The surface this binder covers on Immunity protein 26, from an alphaproteobacterial polymorphic toxin system, is built from loops and helices. It offers a stretch of exposed backbone and several leucines, interspersed with histidines and charged side chains.

Target sequence: MSDEKTRRKRISLNEGDLFELVVPDGRLGYGIIVKRGILKNGGAPYIAIFGSVHAGRPDPNWVVRDDVALAGWTLDSLFYHGHWNVIARSLPLPSIPFPNFKVEQDGRIYVTDVTGAFVGEASQAEIELLDYQFSRTPLLFQDAFEALHGFQTWNQTHDKLTPAYSKVRATRLGQ

The starting design is a 64-residue minibinder: SPIFVAEVLVEGDNPEEKAKEYYKENYGDYYDDKKYKVEAEKIEDVEFNGIKYYLFRVRLVKID

The two are predicted to dock like this:
């Protein structure tokens, strides 16, 4: 194994970083880092992906005004492998709903907010509704974006990446 | 912060070990390794843009 193969670069990922992705016909999509990750260099960020595709690179200030189609916790794998690329920094963040999650600790189920802060013990309704927090592979976001634009089939796992899915999970239930 | 399950994407040789190492390197400060060990379960092989990747679900399992 060559030294260059073992020294892949990680990119620092900060809130307001706009990144570019490519769909199979060569058009461009865009996402933004909404919350910095806890990993070294921000490697497990919360991202939002805007819904539009573009034939050429748009003005970053215009693209961030688009509706958000997908959002959630992810990992830096596609940045690390050069498939997603930061092209601008310090852009304004979109307004999106943030979901609560559930966690199990010492045999009890708690609700956390999007950041992992404990909110309280989960009600039965919350146990049934909320997901455990996952940092999803960025490939799931790529696949969902491609499905939105007709390059592959939308499936049930993609539903969890939509703002509508997050909105239902953004408030406490059954207290 | 609570400890998360992570879907780790890796390539090349020894992918399970790479997935566990990714998790330990980046989350190791957030759990007690005397109480928890890192476990990786391969979910699938994935090809993306001509490169073969291995997808793992990585989590903490209580040592008992």
């Amino acid at each position: 194994m060559s030294d260059e193969k073992t020294r892949r670069k990680r990119i620092s990922l900060n809130e307001g970083d706009l990144f570019e992705l490519v769909v199979p016909d060569g058009r461009l999509g865009y996402g933004i880092i909404v919350k910095r990750g806890i990993l070294k260099n921000g490697g497990a960020p919360y991202i939002a992906i805007f819904g539009s595709v573009h034939a050429g690179r748009p003005d970053p200030n215009w693209v961030v005004r688009d509706d958000v189609a997908l959002a959630g916790w992810t990992l830096d794998s596609l940045f690390y492998h050069g498939h997603w690329n930061v092209i601008a920094r310090s852009l304004p963040l979109p307004s999106i709903p943030f979901p609560n999650f559930k966690v199990e600790q010492d045999g009890r189920i708690y609700v956390t907010d999007v950041t992992g802060a404990f909110v309280g013990e989960a009600s039965q309704a919350e146990i049934e509704l909320l997901d455990y927090q996952f940092s999803r592979t960025p490939l799931l976001f790529q696949d969902a974006f491609e499905a939105l634009h007709g390059f592959q089939t939308w499936n049930q796992t993609h539903d969890k990446l939509t703002p509508a899915y997050s909105k239902v999970r953004a408030t406490r239930l059954g207290q | 912060s609570p400890i998360f399950v992570a879907e780790v994407l890796v390539e090349g040789d020894n992918p399970e070990e790479k997935a566990k190492e990714y998790y330990k390197e980046n989350y190791g400060d957030y759990y007690d390794d005397k109480k928890y060990k890192v476990e990786a379960e391969k979910i699938e092989d994935v090809e993306f843009n001509g490169i073969k990747y291995y997808l793992f679900r990585v989590r903490l399992v209580k040592i008992d």

Every structure and effect on binding here is a computed estimate, not a measurement. Each step mutates the current lead, the best binder so far, and mutations carry forward only when they improve on it.

What does Val8Ile + Ile51Val do to binding strength?

Result: Predicted binding weakens. Binder position 8 only grazes target Leu75 with either side chain, while the shorter Val51 gives up a faint contact with target His83. Binder Glu11 gains a hydrogen bond to target His81, so the contacts offer no clear explanation.

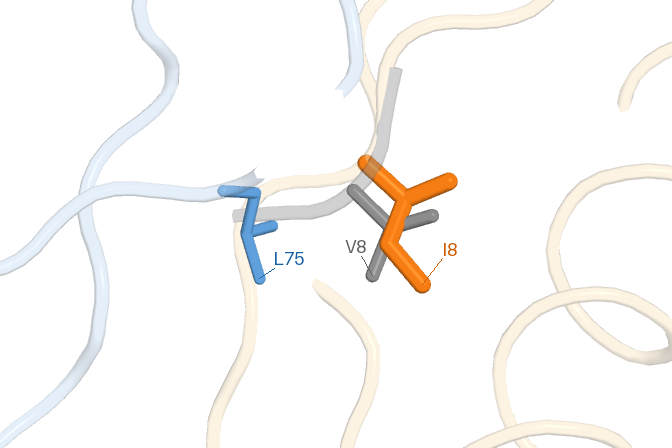
Val8Ile beside target Leu75, with the old side chain in gray, the new one in orange and the target in blue. Here and below, any dashes link polar atoms that lie close in one sampled model; the text counts only contacts that most of the models share.

Is Glu11Val beneficial, detrimental or neutral?

Result: Detrimental, in the prediction. This loop glutamate forms a salt bridge with target Arg8 and rests against target His81. With valine, the binder cannot be placed reliably, perhaps because the site favors a negative charge.

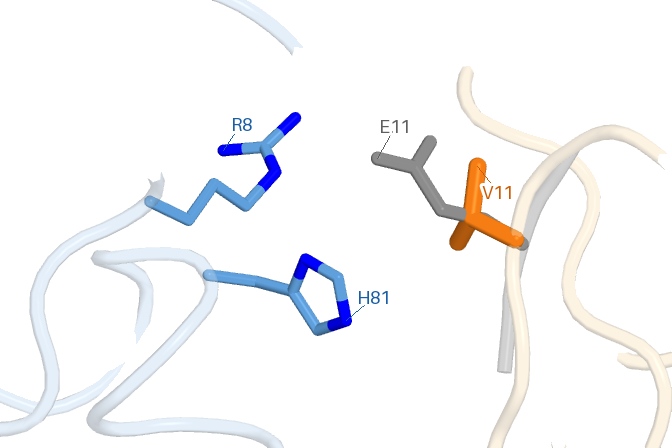
Glu11Val overlaid on the earlier pose, with target Arg8 and His81.

Does Glu11Asp + Asn26Ile loosen the binder's hold?

Result: No, the predicted hold becomes much firmer, and both mutations enter the current lead. On the binder's helix, Asn26 only brushes target Leu39 and Lys40, whereas Ile26 settles against Leu39 and Gly43. Binder Tyr22 and Glu25 gain contacts with target Ser77 and Arg10, respectively, while Asp11 loses the salt bridge. The new nonpolar packing is a plausible cause, but this step cannot separate the mutations.

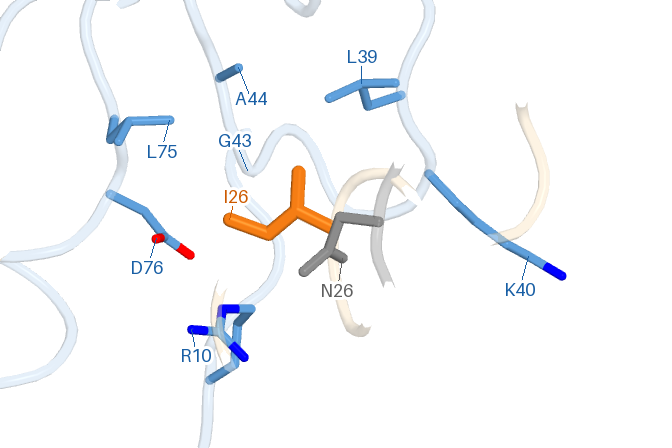
Asn26Ile among target Leu39, Lys40 and Gly43.

How does Tyr22Gln + Ile26His affect binding?

Result: Predicted binding falls sharply, and no dependable pose emerges. In the current lead, Tyr22 lies against target Arg10 and Ser77 and hydrogen bonds to Asp76 and the Ser77 backbone. Replacing both its ring and the nonpolar Ile26 probably strips the helix of its packing, though the blame cannot be divided.

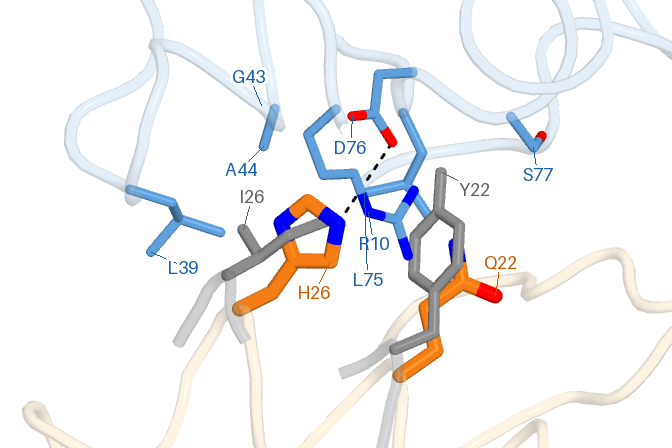
Tyr22Gln + Ile26His near target Arg10, Leu39, Asp76 and Ser77.

Which label fits Asp13Tyr: helpful, harmful or neutral?

Result: Harmful, as modelled. The loop aspartate has no steady partner, and tyrosine merely skims target Met1 and Asp3. Binder Tyr27 gains a hydrogen bond to target Ser135, but binder Ala6 and Leu9 lose their respective links to target Leu75 and His81, which may matter more.

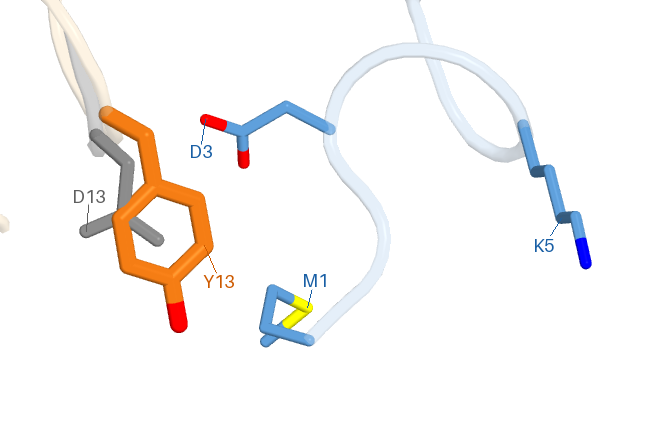
Asp13Tyr with target Met1, Asp3 and Lys5.

Does Arg57Tyr weaken the grip on the target?

Result: No, the predicted grip tightens, and Tyr57 joins the current lead. Neither residue at this third-strand position touches the target consistently, and binder Leu9 actually loses contacts with target His81 and Leu139. The interface does not explain the gain.

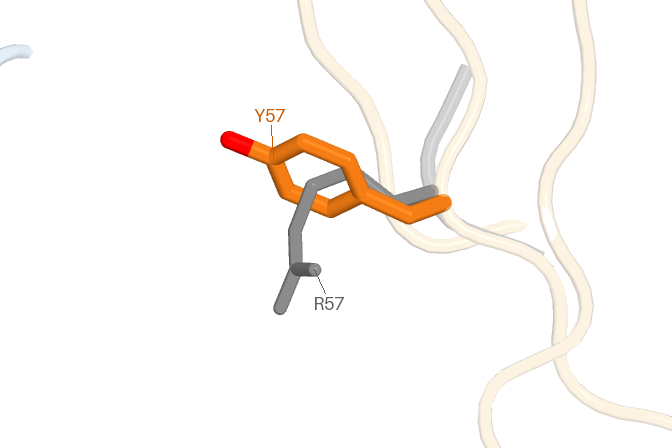
Arg57Tyr, with no target residue close enough to draw.

What is the impact of reverting with Ile26Asn?

Result: Computed binding strength drops steeply. Asparagine hydrogen bonds to target Arg10 and still meets Leu39, but leaves Gly43, and binder Tyr22 loses its bond to the target's Ser77 backbone. This isolates the value of Ile26 and suggests that nonpolar fit outweighs an added hydrogen bond here.

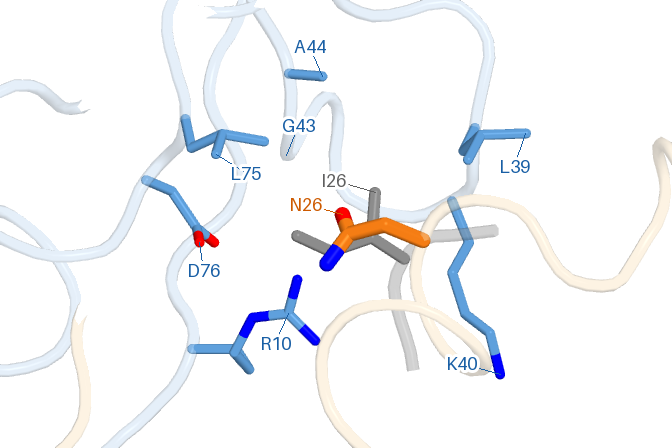
Ile26Asn among target Arg10, Leu39 and Gly43.

Is Glu7Leu + Ile51Asn a gain, a loss or neither?

Result: A large predicted loss, with no trustworthy pose. Glu7, on the binder's first strand, lies along target Phe134, Arg136 and Thr137, pairs backbones with Ser135 and hydrogen bonds to the Thr137 backbone. Binder Ile51 hardly reaches target His83, making Glu7Leu the likelier, though unproven, culprit.

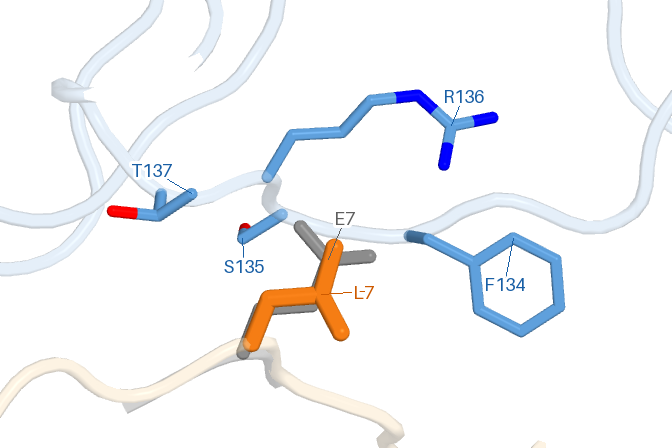
Glu7Leu beside target Phe134 through Thr137.

Does Leu9Glu reduce how well the binder holds on?

Result: Yes, the modelled hold is greatly reduced. This first-strand leucine sits lightly among target residues including Leu78 and Leu139. Glutamate hydrogen bonds to target Ser77 and Thr137, but the binder shifts, and its Val5 loses contact with target Phe134 and Ser135. A charge seems poorly suited to this partly greasy spot.

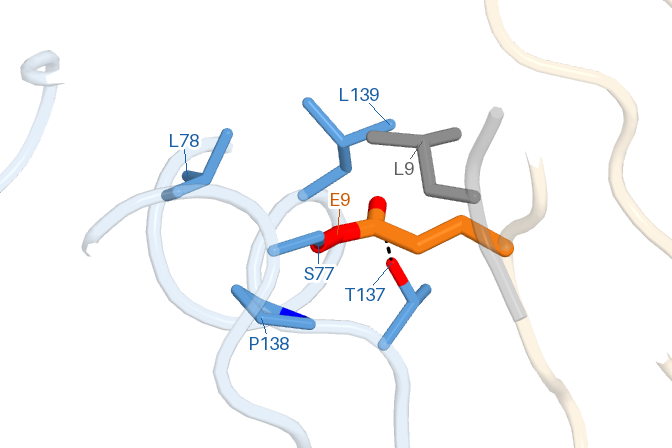
Leu9Glu with target Ser77, Thr137, Pro138 and Leu139.

What happens to binding strength with Leu9Gln?

Result: It is predicted to decrease greatly. Glutamine presses against target Ser77 and Leu139 and hydrogen bonds to Thr137, yet the pose moves again. Since glutamine is neutral, the trouble is probably polarity or shape rather than charge alone.

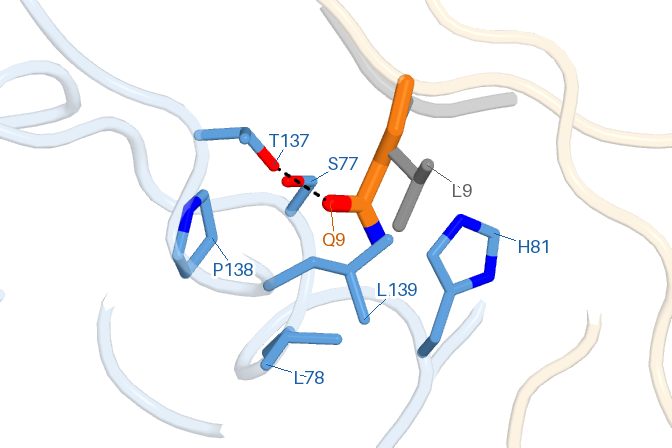
Leu9Gln with target Ser77, Thr137 and Leu139.

Does Ile26Pro count as beneficial, detrimental or neutral?

Result: Detrimental, by the prediction. Proline touches target Leu39 and Arg10 but misses Gly43, and the hydrogen bonds of binder Tyr22 rearrange. Lacking a backbone NH, proline may also strain the helix.

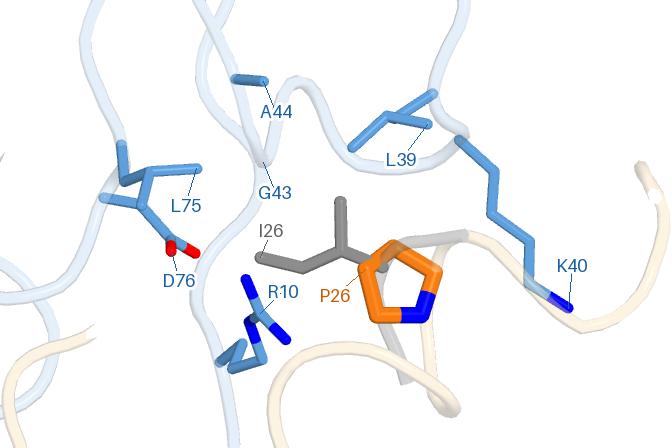
Ile26Pro among target Arg10, Leu39 and Gly43.

Is the hold any weaker with Glu7Tyr?

Result: Yes, it is expected to be far weaker. Tyrosine keeps only the packing against target Thr137, losing the hydrogen bonds to that residue and Ser135. A bulky ring apparently cannot follow the target backbone as glutamate does.

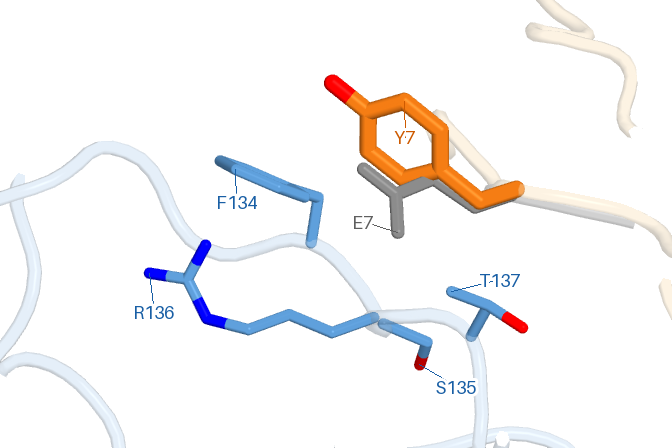
Glu7Tyr beside target Phe134 through Thr137.

How does binding respond to Tyr53Phe?

Result: Predicted strength falls a long way. The third-strand ring still leans on target His81, but without its hydroxyl it cannot hydrogen bond to target His83. So small a chemical change points to that bond as important.

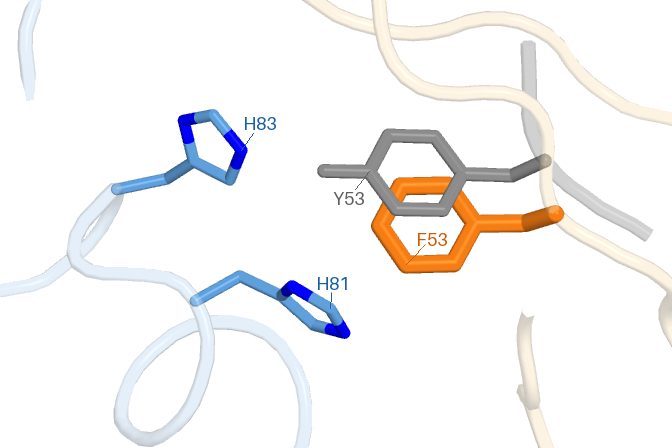
Tyr53Phe with target His81 and His83.

Would you call Phe48Tyr helpful, harmful or neutral?

Result: Harmful, as computed. On the second strand, phenylalanine nestles among target Leu78, His83, Leu139 and Gln142. Tyrosine adds a hydrogen bond to Gln142 but loses Leu78, suggesting that this pocket prefers a plain ring.

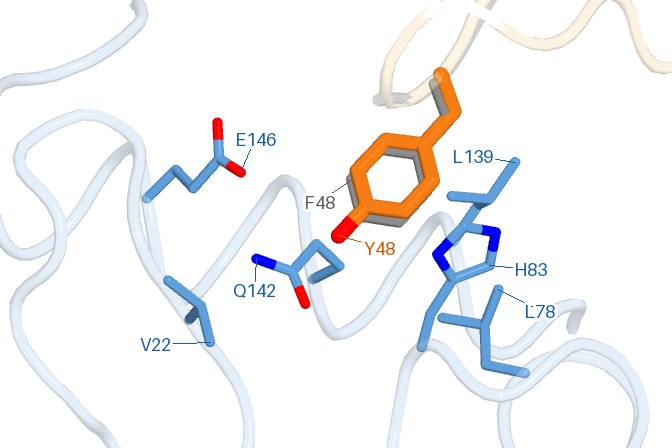
Phe48Tyr among target Leu78, His83, Leu139 and Gln142.

Does Glu25Gln + Tyr53Val cost the binder any grip?

Result: Yes, a great deal in the prediction, and its placement becomes uncertain. Glutamine cannot keep Glu25's salt bridge to target Arg10, and valine lacks the ring and hydroxyl that meet target His81 and His83. Either loss could contribute.

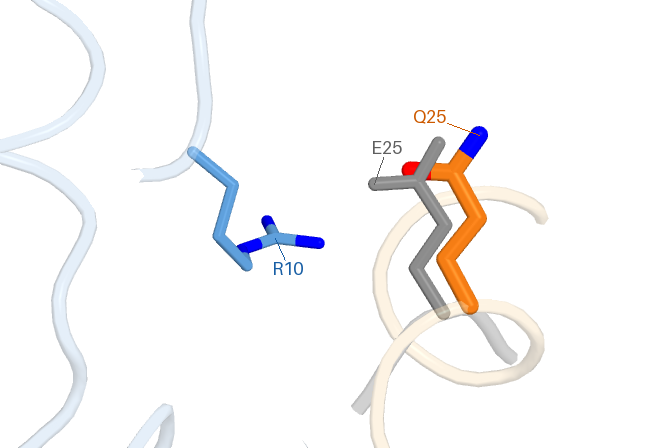
Glu25Gln overlaid on the earlier pose, with target Arg10.

What effect does Tyr27Ile have on binding?

Result: Modelled binding decreases. The helix tyrosine rests on target Leu39, which isoleucine scarcely reaches. Binder Ile26 trades its contact with target Gly43 for a backbone bond to Lys40, and binder Tyr30 loses its bond to target Ile38. The larger ring may keep this region seated.

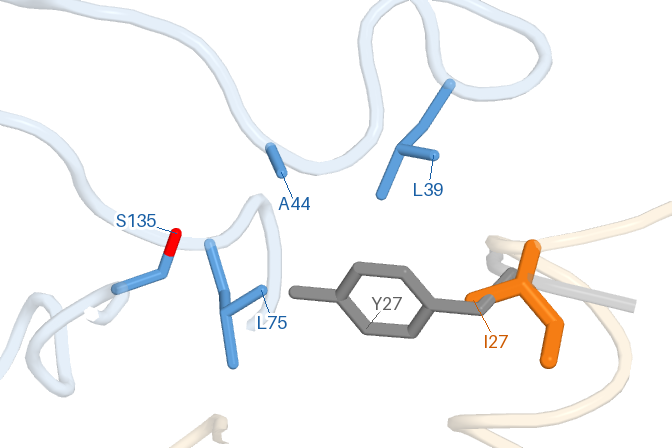
Tyr27Ile near target Leu39, Ala44, Leu75 and Ser135.

Is Val5Pro favorable, unfavorable or neutral?

Result: Favorable, in the prediction, so Pro5 joins the current lead. Like valine, it lies against target Phe134 and makes a backbone hydrogen bond with Ser135. Binder Phe4, Val8 and Leu9 gain contacts with target Gln133, Leu75 and His81, respectively. Proline may stiffen the loop leading into the first strand in a useful shape.

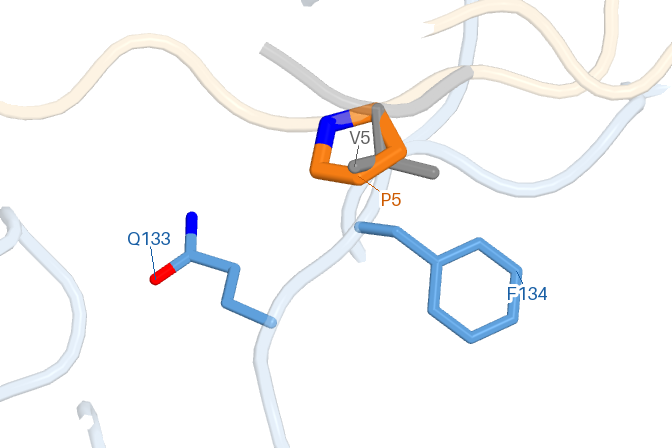
Val5Pro beside target Gln133 and Phe134.

Does Glu7Phe make the hold less secure?

Result: Yes, the predicted hold is much poorer, with no convincing pose. Phenylalanine has no polar group to offer the target's Thr137 backbone, and its bulk may disturb the pairing with target Ser135.

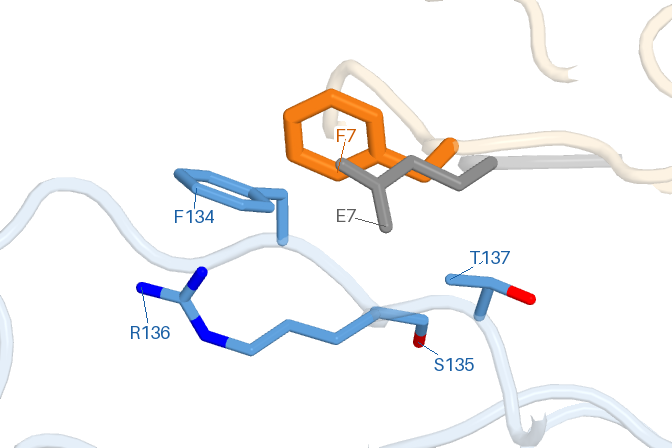
Glu7Phe beside target Phe134 through Thr137.

The best design overall carries Val5Pro + Glu11Asp + Asn26Ile + Arg57Tyr. It is predicted to bind far better than the starting design, with a confidently modelled interface.

Final sequence: SPIFPAEVLVDGDNPEEKAKEYYKEIYGDYYDDKKYKVEAEKIEDVEFNGIKYYLFYVRLVKID

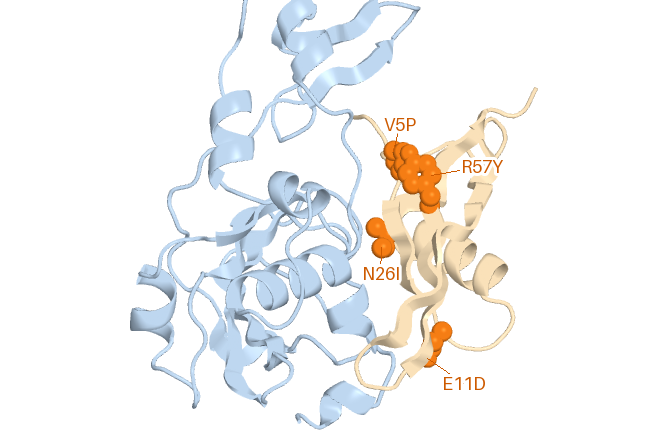
The final complex, with the target in pale blue, the binder in pale orange and the mutated side chains as orange spheres.

For this target, the predictions favor a binder that pairs its backbone with target Ser135, using proline at position 5 and glutamate at 7, followed by a nonpolar leucine at 9. On the helix, they favor Ile26 and Tyr27 against target Leu39, with Tyr22 and Glu25 nearby meeting target Asp76 and Arg10, although those two are changed only alongside other mutations. Around target His83, they favor a plain aromatic ring at binder position 48 and a hydroxyl-bearing one at 53. Tyr57 also helps, for no visible reason.

The changes to avoid in the binder are aromatic rings at 7, polar side chains at 9, valine at 11, asparagine or proline at 26, and isoleucine at 27. A new hydrogen bond is no guarantee of progress: at positions 9, 26 and 48, variants that gain one while disturbing the packing or pose are all predicted to bind less well.